# A helical minibinder against a cyclic nucleotide-binding domain-containing protein

The target, a cyclic nucleotide-binding domain-containing protein from Verrucomicrobiota, was represented by this sequence: MSFSTPKLPAVGIVANLSDEDRDTLSSYGTFHLAPVGAVLIEQGQSRGKLFFTLSGLMHARRVDEGNDILLGKIESGEWVGEIDLFDPSSAVCSVVAVEPSQYWEITREDLEDFLNNYNAAGIMLMIGLATTLSQRIRGITAKLAEQADINKFRDMTVDFE

The starting design was a minibinder of 63 residues: SMTIEEKIEALEDNDKQLSEFRKKARESLKRIDAGDDALLHLELLEKQLRRLRKIIKKIRKVI

Structure prediction before any mutation:
Amino acid sequence: MSFSTPKLPAVGIVANLSDEDRDTLSSYGTFHLAPVGAVLIEQGQSRGKLFFTLSGLMHARRVDEGNDILLGKIESGEWVGEIDLFDPSSAVCSVVAVEPSQYWEITREDLEDFLNNYNAAGIMLMIGLATTLSQRIRGITAKLAEQADINKFRDMTVDFE
Amino acid sequence: SMTIEEKIEALEDNDKQLSEFRKKARESLKRIDAGDDALLHLELLEKQLRRLRKIIKKIRKVI
């Protein structure tokens, strides 16, 4: 069975882009196959790309003093590195394929080119990114509220739906 | 449905609310002499808020 022509689905930071804009964004990146053991992100290395997982399964793992710690699983439909791309830092963990996987990737440079050439789509993409980051921050605040006894403040959050 | 400007304003309001939460969390954790785990979560929150603010600024520059 030959591989079908892959497409970026309307998931995550691209959920609100039109089909045309998503296809255009897709053309600024590249599709790849990752065999078991392929390393998409290496702990400690500079990050300059983001990834979308089309199929398969990956693990986020960190090695501390010889201890290999599973930090999380990355499944089909999930984005990786989208938050850190515009404020790069060293990777805190490795991302390794544990099943045969298919993914799409784009470099920071190519994404910036897309944003410069497609202003309206770029704004929608950046809003999607900010929305995703806001949701992640709310998860952190829930943890901190438990530890800091600030339960009343959580009732004032904004709904982005 | 929300317009693009309305979405951006909602993000800016959310950034303001989360920044106020951060200030209260820092004061409260300092008051209770919080442990390392709580301080790591606070540091993560502060880092992510700086990133959110940068993204919102980039959006505003394009408009």
């Amino acid at each position: 069975m030959s591989f079908s022509t892959p497409k970026l689905p309307a998931v995550g930071i691209v959920a609100n882009l039109s089909d045309e804009d998503r296809d255009t964004l897709s053309s600024y990146g590249t599709f790849h196959l990752a065999p078991v053991g392929a390393v998409l992100i290496e702990q400690g290395q500079s990050r300059g790309k983001l990834f979308f997982t089309l199929s398969g399964l990956m693990h986020a793992r960190r090695v501390d003093e010889g201890n290999d710690i599973l930090l999380g699983k990355i499944e089909s439909g999930e984005w990786v590195g989208e938050i850190d791309l515009f404020d790069p830092s060293s990777a805190v963990c490795s991302v390794v394929a544990v099943e045969p996987s298919q993914y799409w990737e784009i470099t920071r440079e190519d994404l910036e080119d897309f944003l410069n050439n497609y202003n309206a789509a770029g704004i929608m993409l950046m809003i999607g990114l900010a929305t995703t980051l806001s949701q992640r921050i709310r998860g952190i605040t829930a943890k901190l509220a438990e530890q800091a006894d600030i339960n009343k403040f959580r009732d004032m959050t904004v709904d982005f739906e | 449905s929300m317009t693009i400007e309305e979405k951006i304003e909602a993000l800016e309001d959310n950034d303001k609310q989360l920044s106020e939460f951060r200030k209260k969390a820092r004061e409260s954790l300092k008051r209770i002499d919080a442990g390392d785990d709580a301080l790591l979560h606070l540091e993560l929150l502060e880092k992510q808020l700086r990133r959110l603010r940068k993204i919102i600024k980039k959006i505003r520059k394009v408009i």

The site lay mainly along a helical stretch of the target, from N119 to A148. Its surface was largely nonpolar, with I123, M124, M126 and I127 at one end, A130, L133 and I137 in the middle, and I140 and L144 toward the other end. The target's acidic D84 and D87 sat alongside. The binder laid two helices against this surface.

All structures and outcomes described here came from calculation, and none was measured in an experiment. Each candidate was made from the running best and compared with it.

## 1. D36S

Binder D36, in the second helix, had no lasting contact with the target. Predicted affinity rose when it became serine, and D36S was carried forward.

The serine made no steady contact either. Elsewhere, binder L11, K24 and S28 lost their packing against target F160, F153 and I150, respectively. Removing a charge beside binder D37 may have eased local repulsion, but the contacts did not explain the gain.

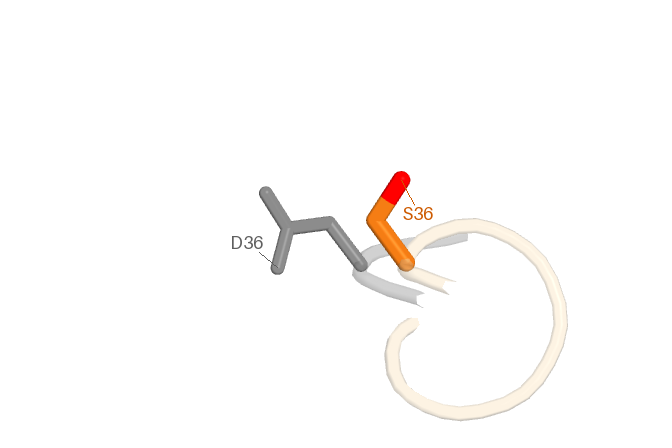
D36S, with the old side chain in gray and the new one in orange; target residues, blue in close-ups, are too distant to appear here. In every panel, a dashed line is a polar contact in that particular model; the text goes by what most predictions agree on, which may be fewer bonds.

## 2. L42A

This mutation shortened a leucine of the binder's second helix that rested against target L144. The modelled interface deteriorated sharply, and the binder could no longer be placed with confidence. Alanine probably fell short of L144 and may also have left a gap in the binder's own packing.

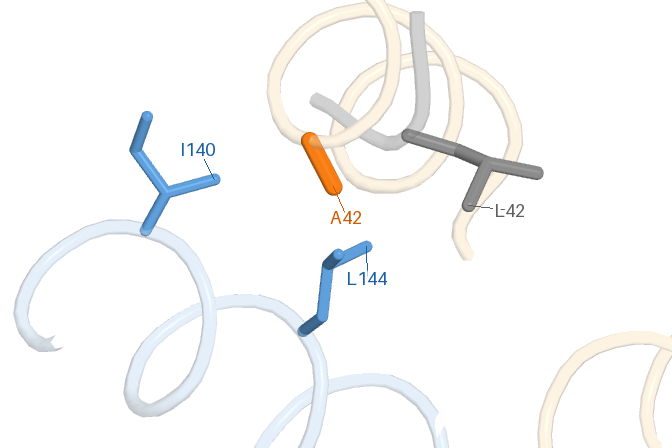
L42A, overlaid on the earlier design's pose, with target I140 and L144.

## 3. I63Q

The binder's C-terminal residue, I63, lay just beyond the second helix and touched target I123. Glutamine in its place was strongly disfavored by the calculation, which found no reliable binding arrangement. Although it ended the chain, the isoleucine seemed to provide a nonpolar contact that an amide could not replace.

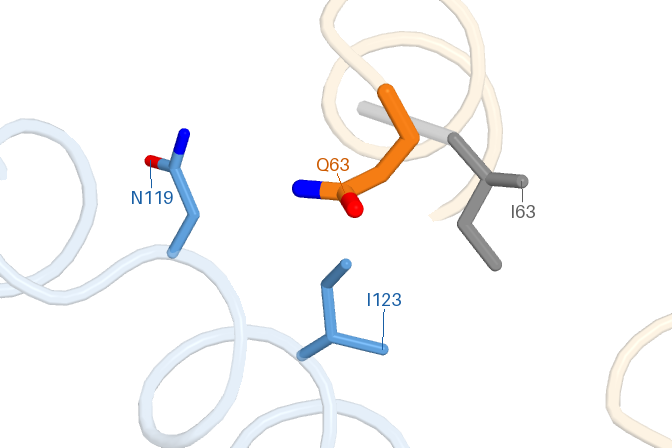
I63Q beside target N119 and I123.

## 4. Q48E

Binder Q48, midway along the second helix, lay against target L133 and I137. Exchanging it for glutamate left predicted affinity essentially unchanged, and the mutation was not kept. E48 touched the same residues, suggesting that the packing came from the methylene groups common to both side chains.

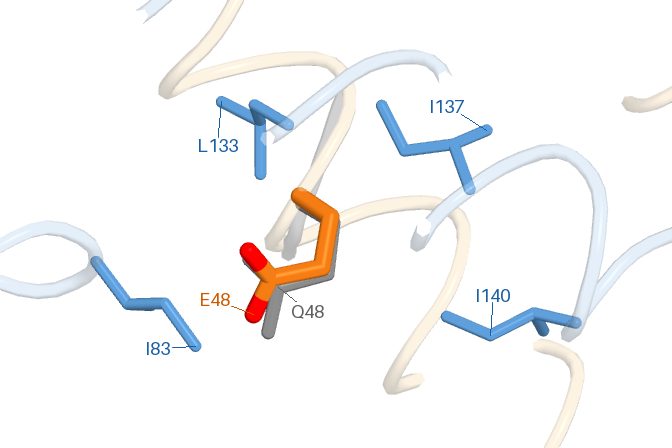
Q48E with target I83, L133, I137 and I140.

## 5. S28A

In the running best, S28 of the first helix only grazed target A148. Alanine removed its hydroxyl group, and the predicted effect was strongly negative, leaving no well-defined complex.

So light a contact did not account for so large a loss. The serine had formed a hydrogen bond to the backbone of target A148 in the starting design, so a polar role was possible, though unproven.

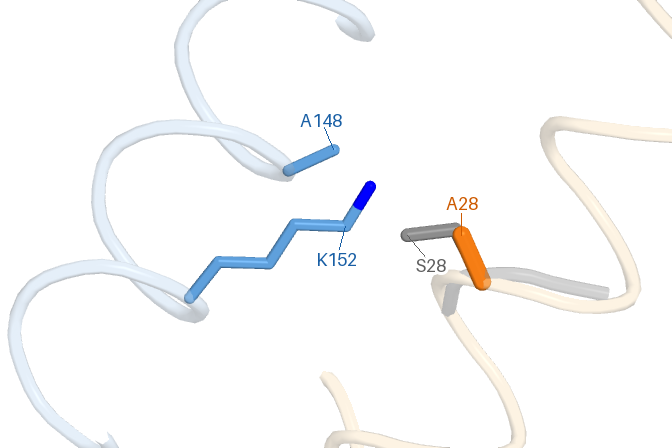
S28A, overlaid on the earlier design's pose, near target A148 and K152.

## 6. L52Q

Glutamine was substituted for binder L52, which reached from the second helix to target A130, L133 and I137. Predicted affinity fell, and the binder's position became uncertain. Burying an amide on this nonpolar patch would probably have cost it hydrogen bonds to water with little in return.

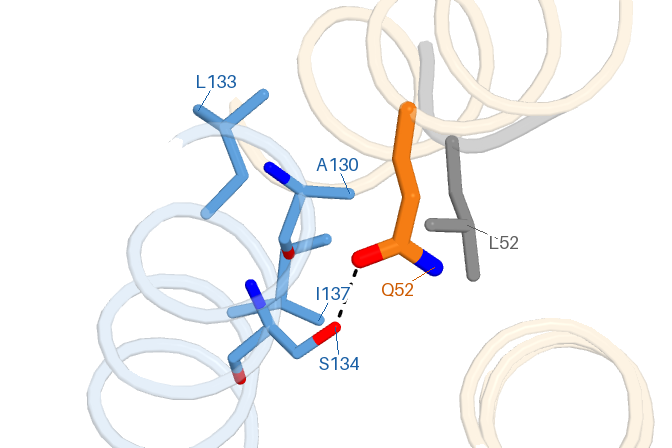
L52Q facing target A130, L133, S134 and I137.

## 7. N14R

N14, in the binder's first helix, formed hydrogen bonds with target S134 and R138. Its mutation to arginine was predicted to diminish binding. R14 kept the bond to S134 but lost the one to R138. A likely reason was that asparagine can accept a hydrogen bond from arginine, whereas a second arginine offers only donors and a like charge.

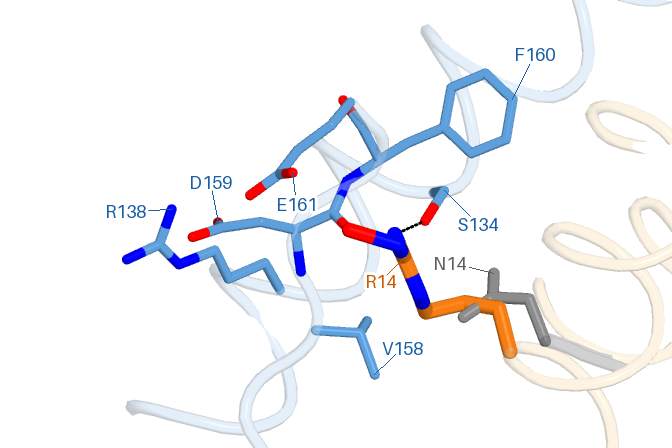
N14R among target residues including S134, R138, D159 and F160.

## 8. L45N

This candidate placed asparagine at binder position 45, in the second helix, where leucine had fitted against target T141 and L144. Predicted affinity fell steeply, and no dependable docking geometry emerged. The shorter, polar side chain presumably could not cover the target's leucine and threonine as L45 had.

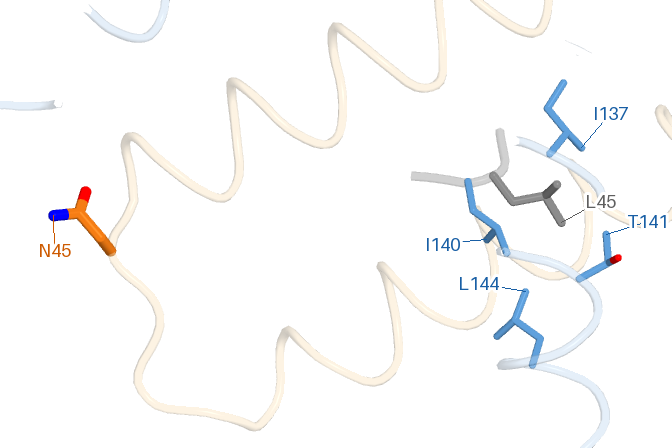
L45N, overlaid on the earlier design's pose, with target I137, I140, T141 and L144.

## 9. S28I

Binder S28, with its glancing contact to target A148, was changed this time to isoleucine. The calculation disfavored the candidate by a wide margin and left its placement unresolved.

Bulk alone was an unlikely cause, since the small alanine had fared similarly. Both mutations removed the hydroxyl, which may have supported the local conformation or its hydration, but the contacts did not settle the matter.

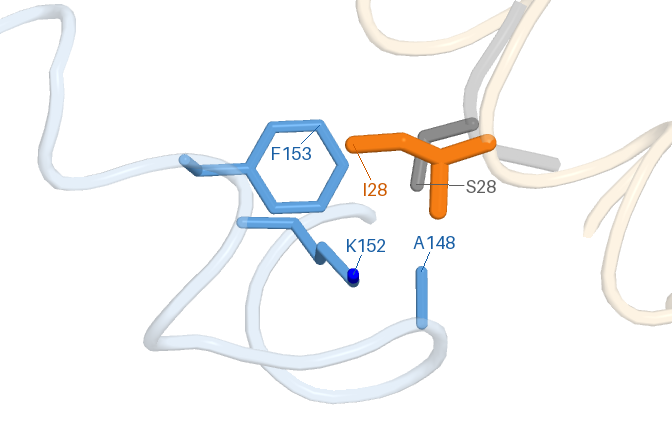
S28I near target A148, K152 and F153.

## 10. Q48L

Leucine replaced binder Q48, the glutamine resting on target L133 and I137. The predicted effect was neutral, so the running best retained glutamine.

L48 kept both contacts and also reached target I83 and R136, without evident benefit. With amide, acid and hydrocarbon all faring alike, this position appeared tolerant, perhaps because it remained partly exposed to solvent.

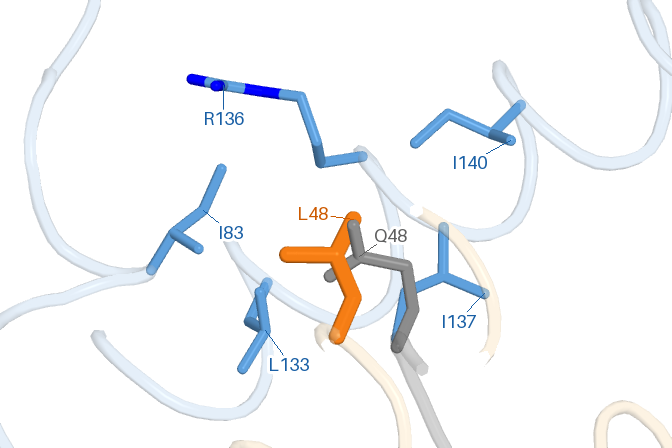
Q48L with target I83, L133, R136, I137 and I140.

## 11. L45I

Binder L45, in contact with target T141 and L144, was exchanged for its isomer, isoleucine. The modelled interface deteriorated, though less than with asparagine, and again the binder had no trustworthy placement. Isoleucine preserved size and nonpolar character but branched nearer the backbone, so shape probably mattered here as well as hydrophobicity.

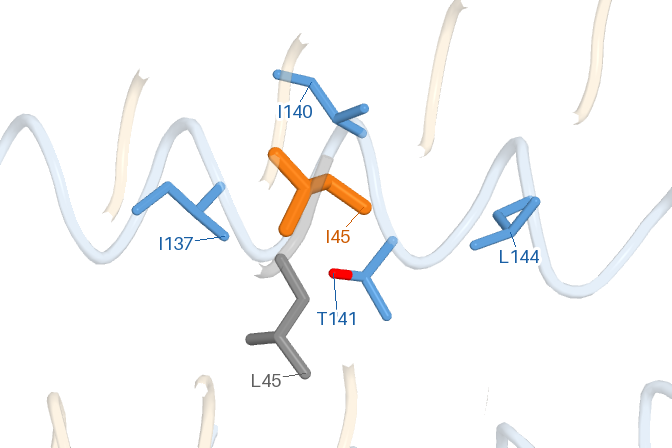
L45I against target I137, I140, T141 and L144.

## 12. I4S

Near the start of the binder's first helix, I4 leaned on target M124. Serine at this position was predicted to diminish binding greatly, and the calculation did not settle on a bound structure. The small polar residue probably gave up a hydrophobic contact that helped secure this end of the helix.

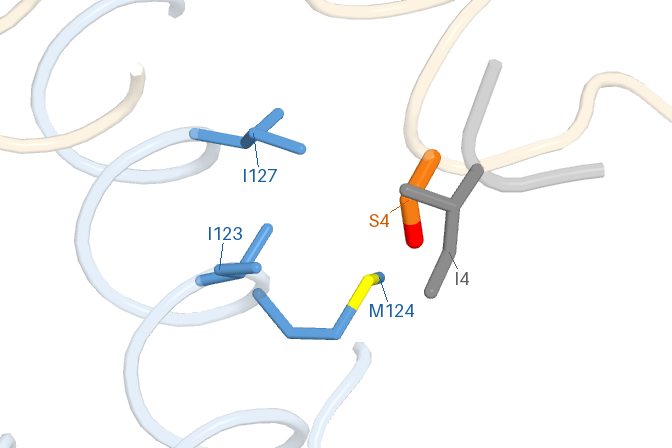
I4S beside target I123, M124 and I127.

## 13. L49N

Asparagine was introduced at binder L49, a second-helix residue touching target I137. The predicted effect was large and negative, with no credible model of the complex. Binder L18, Q48 and L52 also bordered I137 in the starting design, and a polar group at position 49 likely disrupted this mostly nonpolar cluster.

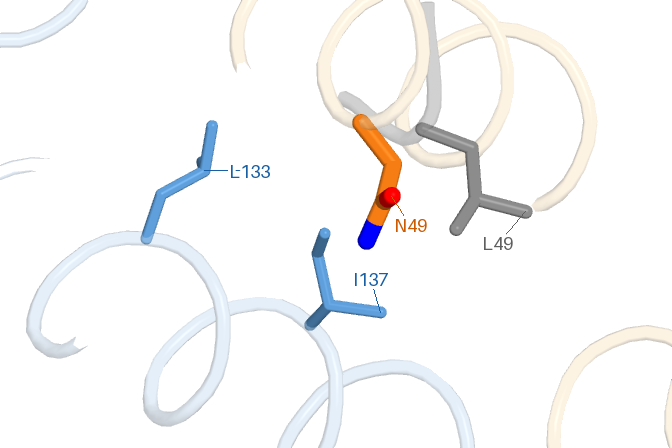
L49N, overlaid on the earlier design's pose, with target L133 and I137.

## 14. L52Y

Binder L52, which covered target A130, L133 and I137, was mutated to tyrosine. Predicted affinity rose markedly, and D36S/L52Y became the running best.

Y52 touched the same target residues, so the gain did not come with new partners. Its broad ring may have filled the space over the small A130 more completely, and no hydrogen bond from its hydroxyl to the target was evident. Together with L52Q, this suggested a preference for ample nonpolar surface at this position.

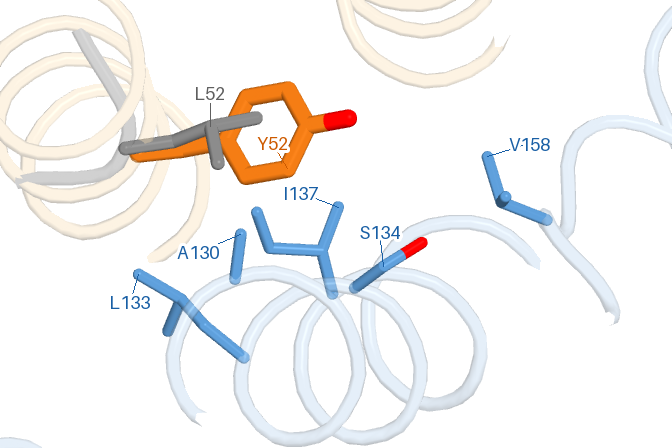
L52Y facing target A130, L133, S134, I137 and V158.

## 15. L18H

In the binder's first helix, L18 sat against target I137. With histidine there, the modelled interface deteriorated severely, and the candidate was set aside.

H18 left I137 to lie against target R138 and form a hydrogen bond with it, and the binder shifted. Binder I4, K7 and I8 gained contacts with target I123, M124 and I127, respectively, while binder L11, F21 and A38 lost theirs with target I127, L144 and Q147. The new hydrogen bond apparently did not repay the disturbed packing.

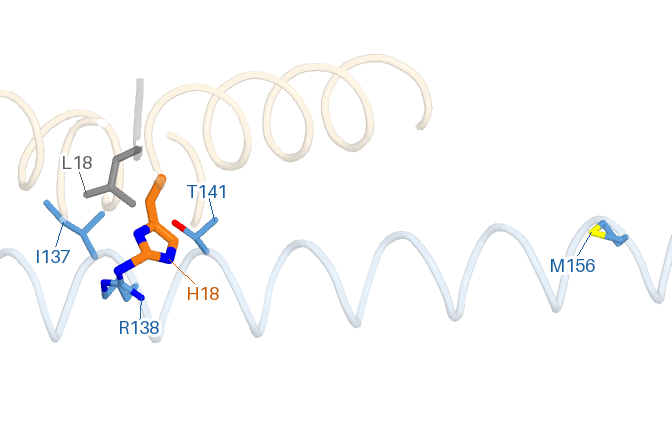
L18H with target I137, R138, T141 and M156.

## 16. K58R

Binder K58, late in the second helix, touched target F86 and M126 and formed a salt bridge with target E112. Arginine in its place was predicted to boost binding, and the mutation was kept.

R58 retained the salt bridge and the M126 contact but no longer touched F86. Its planar guanidinium group may have paired with the carboxylate in a better geometry, although the contacts alone did not establish why it was favored.

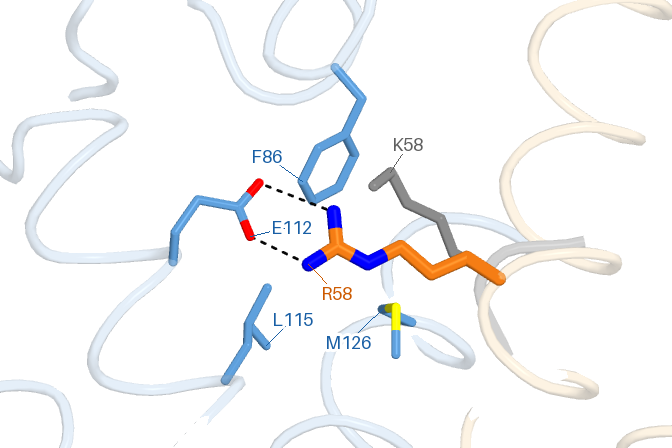
K58R near target F86, E112, L115 and M126.

## What the target wants from a binder

The best design overall was D36S/L52Y/K58R, which the calculation strongly favored over the start and modelled with a confident interface.

Its sequence was: SMTIEEKIEALEDNDKQLSEFRKKARESLKRIDAGSDALLHLELLEKQLRRYRKIIKRIRKVI

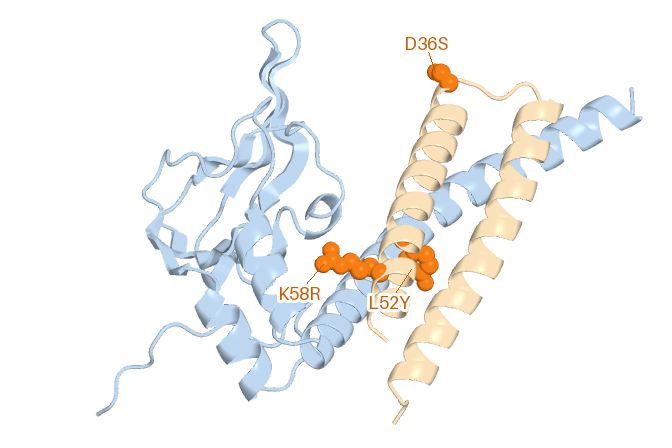
The final complex, with the target in pale blue, the binder in pale orange and the side chains changed by D36S/L52Y/K58R as orange spheres.

The predictions favored a binder that covered the target's helical stretch with nonpolar side chains from end to end. In the middle, they preferred leucines at binder positions 18 and 49 against target I137, and tyrosine at 52 over target A130, L133 and I137. Near target L144 they favored leucines at 42 and 45, and even isoleucine fell short at 45. At the opposite end, binder I4 and I63 appeared to serve as anchors on target M124 and I123.

Around this core, the predictions favored polar groups matched to their neighbors: asparagine at binder position 14 near target S134 and R138, and arginine at 58 opposite target E112. Binder R51 and K54 formed salt bridges with the target's D84 and D87 patch but were never varied. Serine was preferred at binder positions 28 and 36 for reasons the contacts left open, while position 48 accepted glutamine, glutamate or leucine about equally.

The changes to avoid, by these predictions, were shortening the nonpolar anchors or replacing them with serine, an amide or histidine, placing arginine at binder position 14 beside target R138, and exchanging binder S28 for a nonpolar residue.